# Mutating a nanobody against a Halovenus tetratricopeptide repeat-containing protein

The target is a tetratricopeptide repeat-containing protein from Halovenus, possibly just one domain of it.

Target sequence: MSHDSPPDVTAVLGQLLSAGQQAAEDGDTETALSTVESAERVISNKVPNEHERKRLLHGCQRVRAHLGPDGTGDGAVAAEYLAAMERQVGEE

Starting nanobody, numbered sequentially along the chain: EVQLVESGGGLVQAGGSLRLSCAASGSISSISTMGWYRQAPGKQRVVVASISSSGSTAYSNSVKGRFTISRDNAKNTVYLQMNSLKPEDTAVYYCWLDLRLLIDYWGQGTQVTVSS

Predicted starting complex, target first:
Amino acid sequence: MSHDSPPDVTAVLGQLLSAGQQAAEDGDTETALSTVESAERVISNKVPNEHERKRLLHGCQRVRAHLGPDGTGDGAVAAEYLAAMERQVGEE
Amino acid sequence: EVQLVESGGGLVQAGGSLRLSCAASGSISSISTMGWYRQAPGKQRVVVASISSSGSTAYSNSVKGRFTISRDNAKNTVYLQMNSLKPEDTAVYYCWLDLRLLIDYWGQGTQVTVSS
């Protein structure tokens, strides 16, 4: 309850994570990475709960590791991380 | 907690093969993603290959076609078959997994050295 993100932050993150998931599924790694960068800024600046913030940033790190320059270029695993992050934001 | 047991590293001639294994045990009710990172001397640790619980795979471009990741869900074990090894594959290889997708565990790392 007291550790929940504000509703407007939850809505923005949900939207970004959903868009990132779609981009990763479509093989658009550039868009997926740009979307994750936006999500990271929102998470770092606006998510007050330390545990939630750490989990979401971990997910972002995994997506970057997979889709970044030294990564895989295949969005399937990254999309699964983004979907899990969206569930955490929306449901918990 | 979760324990990772790695095996299979070593020294091999260029063109050779190795198979890495990593078994997860302990409180493992919902492993989501497993895989391998590597760290070459003087470089950052980067993803080599990963496999999700649904069987989705990802490979770095430098290993596609040469390395194969597979997973035995009954044993909670991930394998990396490494064929056509090159000196640039020389690195410490780290097994990793995420429990419930967002919690990670790492192995101690195993050295792979490919000589020309």

All structures and effects on binding here are computed, not measured, and may be mistaken.

## Isoleucine in place of Ser54, glutamate in place of Ser56

The binder's Ser54 and Ser56, in CDR2, both hydrogen-bond to the target's Glu80. What happens when they become isoleucine and glutamate?

The design ranks far lower than the starting nanobody, which remains the reference, the best design so far. No reliable pose emerges. Isoleucine has no hydroxyl to offer and glutamate may repel Glu80, but their effects cannot be separated.

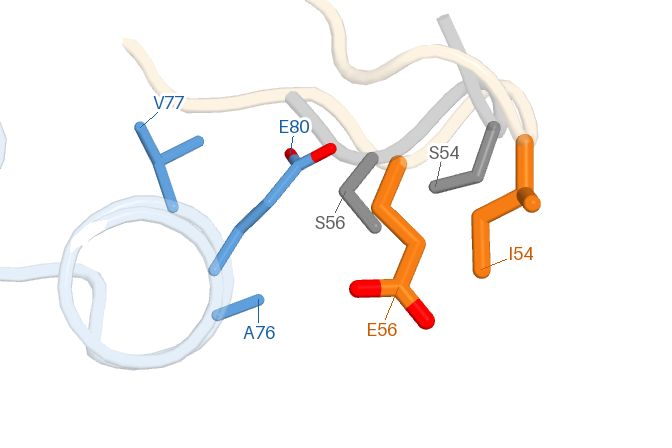
Binder Ile54 and Glu56 near target Ala76, Val77 and Glu80, with old side chains gray, new ones orange and target residues blue. Dashes in these pictures mark polar contacts in a single prediction; the text follows the consensus of the predictions, so the two can differ.

## Threonine in place of Ser54, isoleucine in place of Ala58

Ser54 bonds to the target's Glu80, while the binder's Ala58, also in CDR2, rests against target Thr72 and Val77. How do two branched replacements fare?

The pair is predicted to be severely damaging, and its placement is uncertain. Threonine keeps a hydroxyl, so suspicion leans toward isoleucine crowding the space of alanine's methyl group.

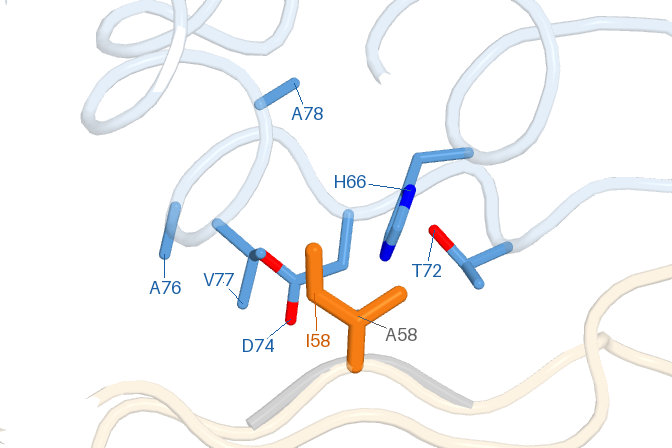
Binder Ile58, overlaid on the reference pose, near target His66, Thr72 and Val77.

## Glycine in place of Ala58, glutamate in place of Asp104

Ala58 touches target Thr72 and Val77. The binder's Asp104, in CDR3, lies against target His58 and forms a salt bridge with Arg62. What comes of trimming the first and lengthening the second?

This design ranks worse, with no dependable pose. Glycine removes a packing methyl and loosens the backbone, a plausible cost, though this trial alone cannot assign blame.

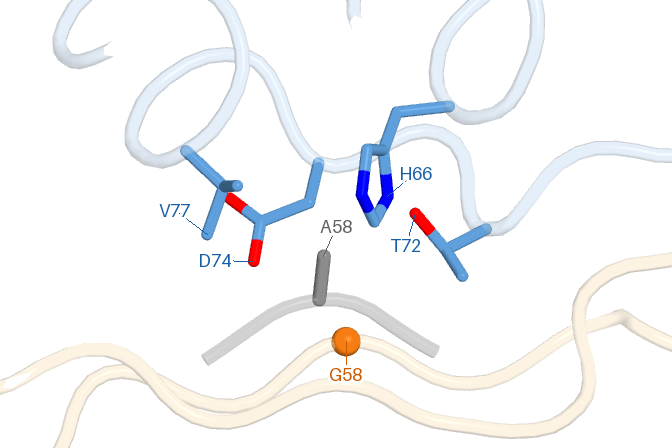
Binder Gly58 near target Thr72, Asp74 and Val77.

## Aspartate in place of Ser54, phenylalanine in place of Leu102

Ser54 hydrogen-bonds to target Glu80, and Leu102 in the binder's CDR3 contacts target Arg55 and Gln88. What do an acid and an aromatic ring do here?

The modelled interaction gets much weaker, and the complex cannot be placed with confidence. Aspartate may repel Glu80, the ring may fit poorly, or both.

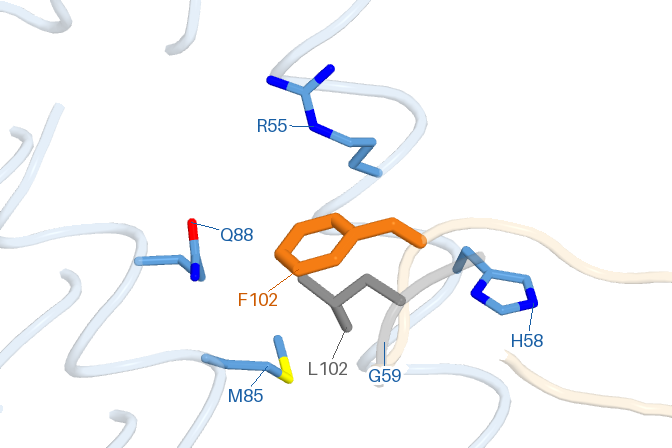
Binder Phe102 near target Arg55, His58 and Gln88.

## Glutamate in place of Asp104

Asp104 meets the target's His58 and Arg62. Does a longer acid matter when nothing else changes?

It is predicted to be tolerated, ranking about level, so the reference stays. Glu104 keeps both the His58 contact and the salt bridge, and binder Asp98 now packs against His58. Charge seems to matter more than length here, which points to Gly58 as the likelier problem in the earlier pair.

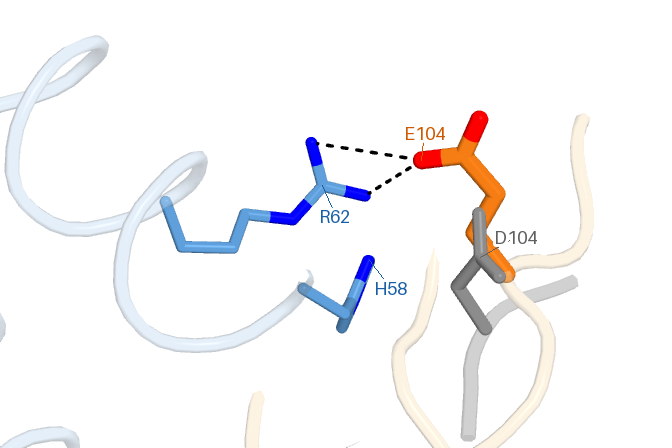
Binder Glu104 beside target His58 and Arg62.

## Asparagine in place of Thr57, proline in place of Leu101

The binder's Thr57 in CDR2 only grazes target Asp74 and Val77, whereas Leu101 in CDR3 sits on target Tyr81 and Ala84. How does the design respond to asparagine and proline?

It scores below the reference and yields no trustworthy pose. Proline could bend CDR3 and give up leucine's packing, although asparagine may contribute too.

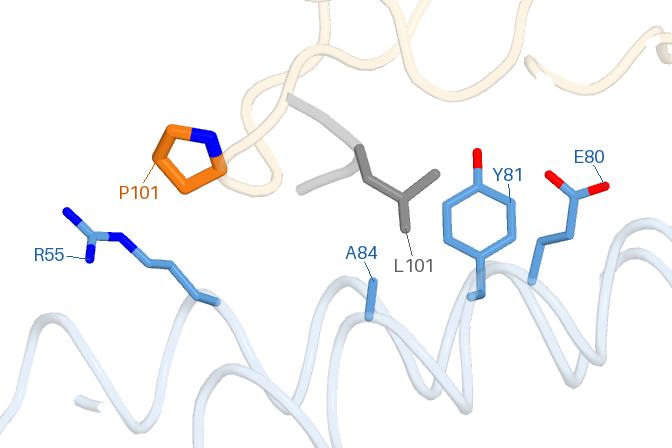
Binder Pro101, overlaid on the reference pose, near target Glu80, Tyr81 and Ala84.

## Asparagine in place of Asp98, phenylalanine in place of Leu102

Asp98, in the binder's CDR3, hydrogen-bonds to target His58 and Tyr81, packs on that tyrosine and pairs with the charge of Arg62. Leu102 touches target Arg55 and Gln88. What follows from an amide at 98 and a ring at 102?

The result ranks far worse, and no binding arrangement is convincing. Asparagine cannot form a salt bridge, but Phe102 has now appeared in two poor designs, so either could be responsible.

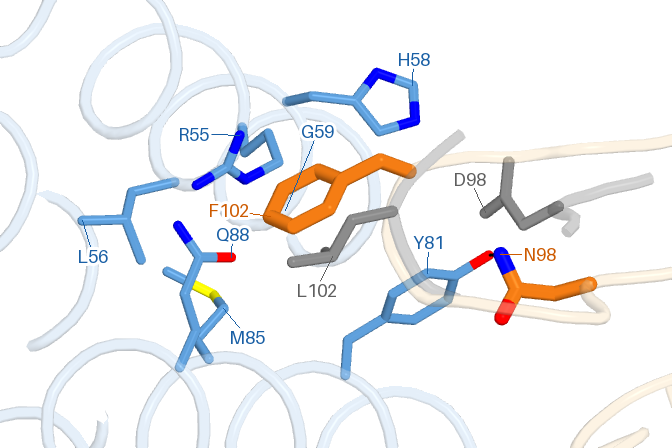
Binder Asn98 and Phe102 near target Arg55, His58, Tyr81 and Gln88.

## Serine in place of Ala58

Ala58 presents a methyl group to target Thr72 and Val77. What does adding a hydroxyl do?

The ranking hardly moves, and alanine is retained. Ser58 keeps those contacts, adds one with target Asp74, and hydrogen-bonds to the backbone of Asp74 and Val77. Meanwhile binder Trp96 loses its packing on target His66. The new bonds may only repay that loss and the cost of taking a hydroxyl out of water.

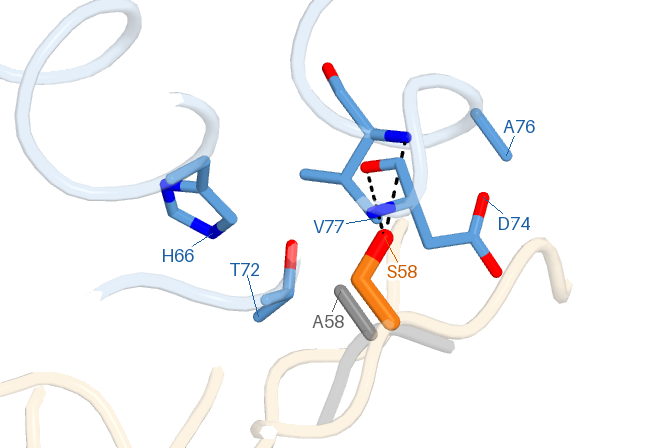
Binder Ser58 among target Thr72, Asp74 and Val77.

## Leucine in place of Ser50, threonine in place of Ala58

The binder's Ser50, in CDR2, touches and hydrogen-bonds to target His66, and Ala58 lies on target Thr72 and Val77. What if both grow?

Together the mutations are predicted to be heavily damaging, leaving the pose unresolved. Leucine cannot supply the bond to His66, and either larger side chain might crowd this patch.

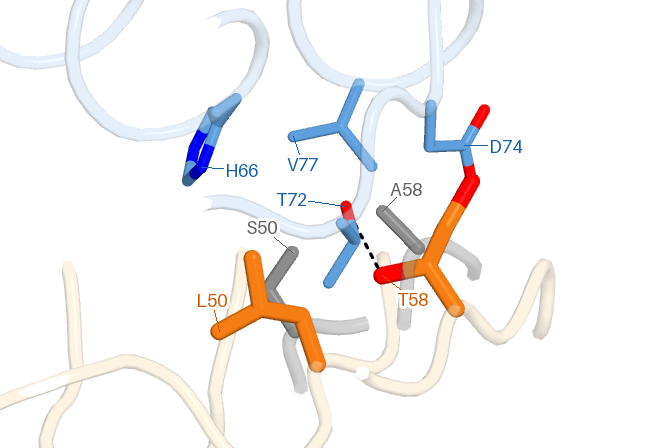
Binder Leu50 and Thr58 near target His66, Thr72 and Val77.

## Aspartate in place of Ser54, valine in place of Asp98

Ser54 bonds to target Glu80, while Asp98 engages target His58, Arg62 and Tyr81. What is the effect of adding an acid at one site and removing it from the other?

The design falls far below the reference in rank, without a credible pose. Both mutations are suspect: aspartate would face another negative charge, and valine can make none of Asp98's polar interactions.

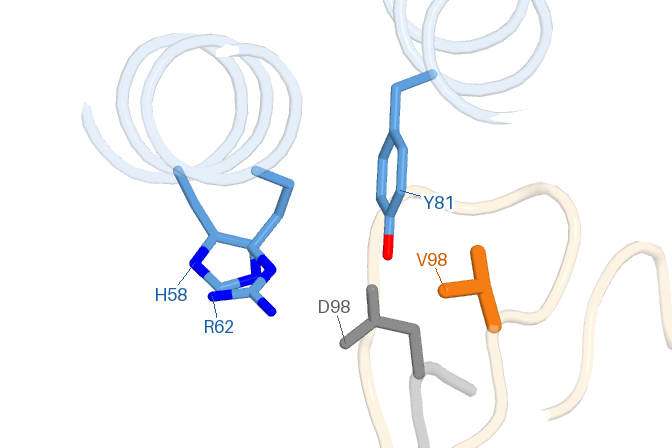
Binder Val98 near target His58, Arg62 and Tyr81.

## Lysine in place of Ala58, arginine in place of Leu101

Ala58 contacts target Thr72 and Val77, and Leu101 contacts target Tyr81 and Ala84. How do long, positive side chains fare on this acidic target?

They rank much lower, and the docking is uncertain. Both replace nonpolar contacts, so local fit may count for more than the target's overall charge.

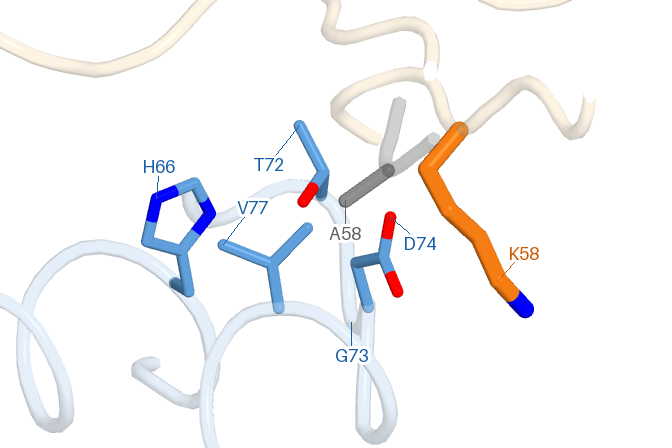
Binder Lys58 near target Thr72, Asp74 and Val77.

## Tryptophan in place of Ser54, threonine in place of Ser56

Both serines hydrogen-bond to the target's Glu80. What happens with a large ring at 54 and an extra methyl at 56?

The modelled interaction gets stronger, and this design becomes the reference. Trp54 only brushes Glu80, but Thr56 keeps its hydrogen bond and packs against target Ala76, Val77 and Glu80. Binder Asp98 also gains packing on target His58. The contacts suggest threonine is the helpful change, though it is not tested alone. Position 54 can evidently accommodate bulk.

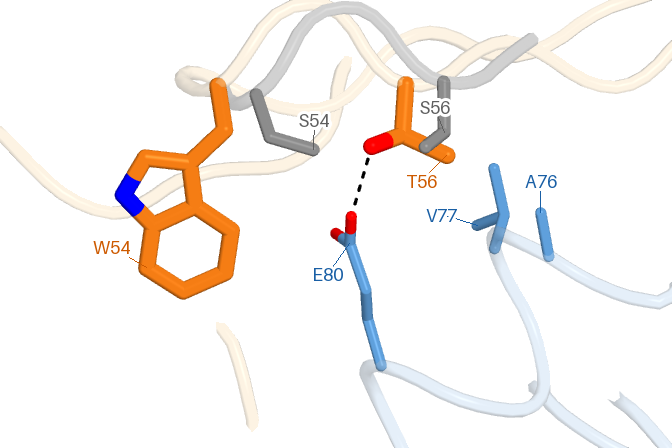
Binder Trp54 and Thr56 beside target Ala76, Val77 and Glu80.

## Glycine in place of Ser50, arginine in place of Leu101

In the new reference, Ser50 still bonds to target His66, while Leu101 rests on target Ala84 and Met85. Where do glycine and arginine leave the design?

It scores far below the reference, with no reliable placement. Glycine forfeits the hydroxyl, and arginine puts a charge on a largely nonpolar patch. Neither is isolated, so the cause stays open.

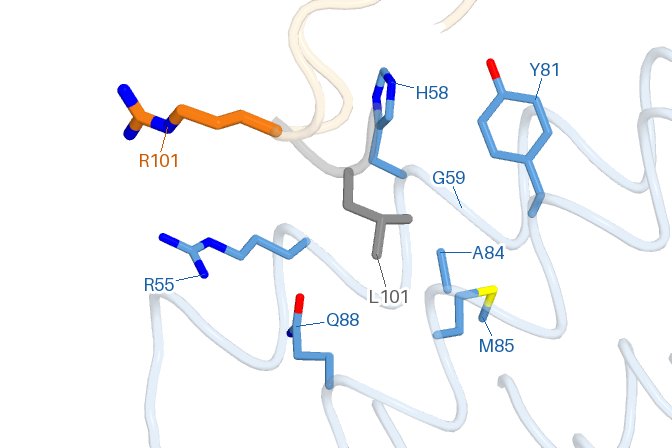
Binder Arg101, overlaid on the reference pose, near target Tyr81, Ala84 and Met85.

## Threonine in place of Leu102

Leu102 now packs against just Arg55 on the target. What does a smaller, more polar residue do there?

Threonine is predicted to be advantageous and is carried into the reference. It touches the same Arg55, so the contacts do not explain the gain. Perhaps it suits these polar surroundings better than leucine does.

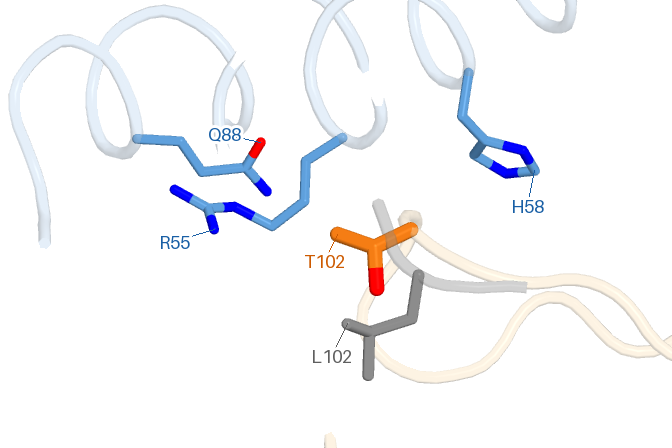
Binder Thr102 near target Arg55, His58 and Gln88.

## Methionine in place of Thr33, aspartate in place of Ala58

The binder's Thr33, in CDR1, lightly touches target Val77 and Tyr81, and Ala58 sits against target Thr72 and Val77. How do a flexible nonpolar chain and an acid compare?

They rank worse, so the reference holds. Met33 packs on Val77. Asp58 keeps alanine's contacts and hydrogen-bonds to Thr72, but lies near the target's negative Asp74. Binder Ser50 also loses packing on target His66, and Thr56 on Val77. Repulsion and disturbed neighbors may outweigh the additions.

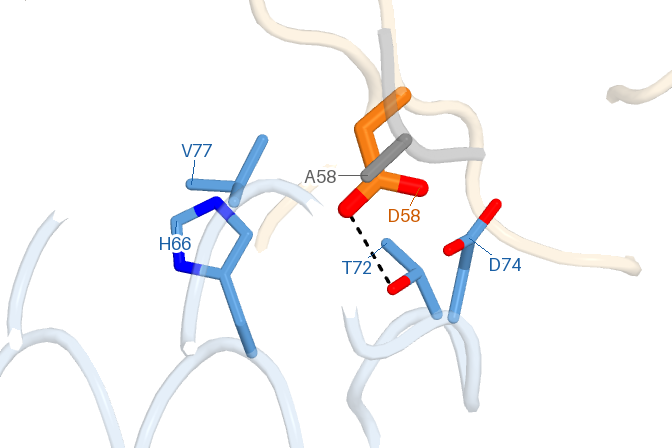
Binder Asp58 near target Thr72, Asp74 and Val77.

## Lysine in place of Thr33, asparagine in place of Ser52

Thr33 skims target Val77 and Tyr81, while the binder's Ser52 in CDR2 hydrogen-bonds to target Glu80. What comes of lengthening both?

The modelled interaction weakens greatly, and no pose is well supported. Asparagine might disturb the hydroxyls gathered around Glu80, or lysine might lack room beside Tyr81.

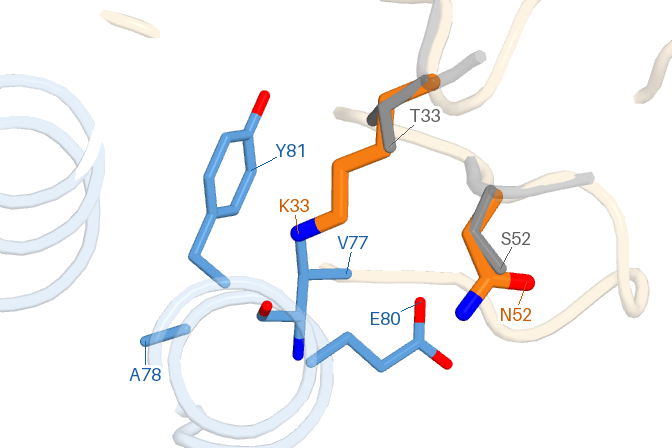
Binder Lys33 and Asn52, overlaid on the reference pose, near target Val77, Glu80 and Tyr81.

## Serine in place of Thr57, valine in place of Ile103

Thr57 makes only glancing contact with target Asp74 and Val77, as the binder's Ile103 in CDR3 does with target His58. Does shortening each by a carbon matter?

The pair ranks about the same and is not adopted. Both new residues keep those faint contacts, although the binder's framework Val47 loses packing on target Thr72. These two side chains appear peripheral.

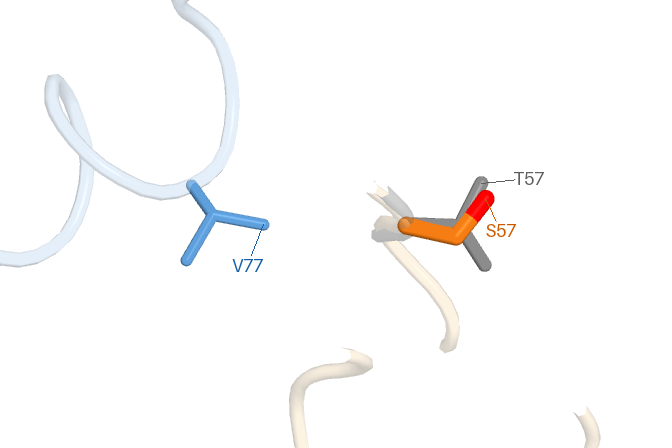
Binder Ser57 beside target Val77.

## Serine in place of Trp54, tyrosine in place of Leu101

In the current reference, Trp54 leans on target Glu80 and Leu101 on target Tyr81. What happens when 54 returns to serine and 101 becomes aromatic?

The design ranks higher and becomes the reference. Ser54 regains its hydrogen bond to Glu80. Tyr101 bonds to that same glutamate while packing on it, Tyr81 and Ala84, and binder Thr33 gains a hydrogen bond to Tyr81. Tyrosine plausibly combines leucine's packing with a useful hydroxyl, but the credit belongs to the pair.

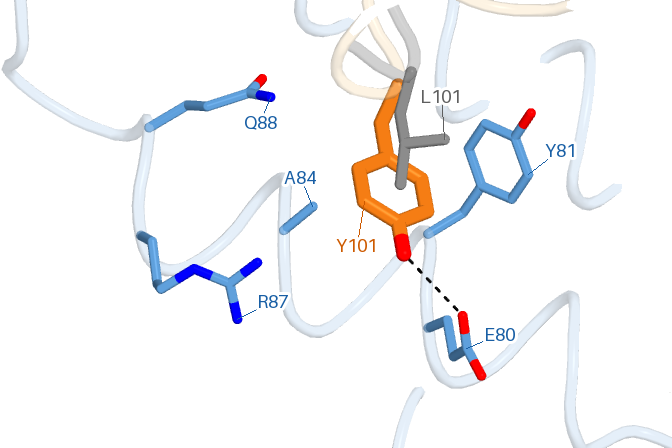
Binder Tyr101 beside target Glu80, Tyr81 and Ala84.

## The resulting design

That design is the best overall, ranking far above the start with a confidently predicted interface. It carries threonine in place of Ser56, tyrosine in place of Leu101 and threonine in place of Leu102.

Final sequence: EVQLVESGGGLVQAGGSLRLSCAASGSISSISTMGWYRQAPGKQRVVVASISSSGTTAYSNSVKGRFTISRDNAKNTVYLQMNSLKPEDTAVYYCWLDLRYTIDYWGQGTQVTVSS

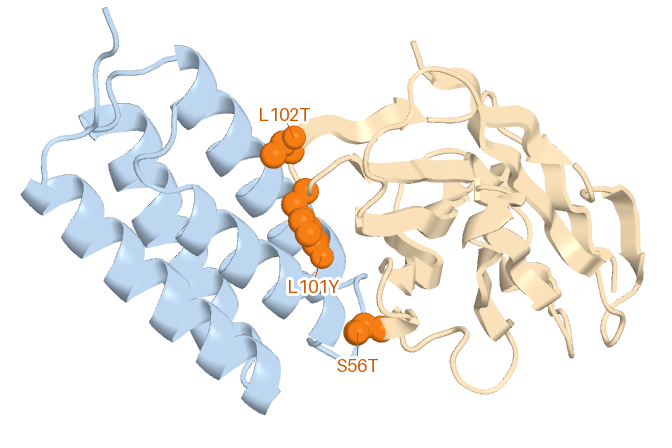
The whole final complex, with the target pale blue, the binder pale orange and side chains that differ from the start as orange spheres.

## What this target wants from a binder

The predictions favor surrounding the target's helical Glu80 with hydroxyl groups, supplied by binder Ser52, Ser54, Thr56 and Tyr101. Thr56 and Tyr101 also pack against nearby target residues, including Ala76, Tyr81 and Ala84, and Thr33 bonds to Tyr81.

Facing the target's His58 and Arg62, they favor keeping binder Asp98 and an acid of either length at 104. The binder's Tyr37 and Trp96 also engage Arg62 but are never varied. Ser50 suits target His66, with framework Val46 and Val47 covering the adjacent target loop. Binder position 58 does best with alanine or serine, and 102 prefers threonine to leucine.

The predictions argue against acids beside target Glu80 or Asp74, glycine or larger residues at binder 58, and removing the hydroxyl at 50 or the charge at 98. They also disfavor proline or arginine at 101 and phenylalanine at 102. All these warnings come from paired mutations, so each is less certain than a result from a single change.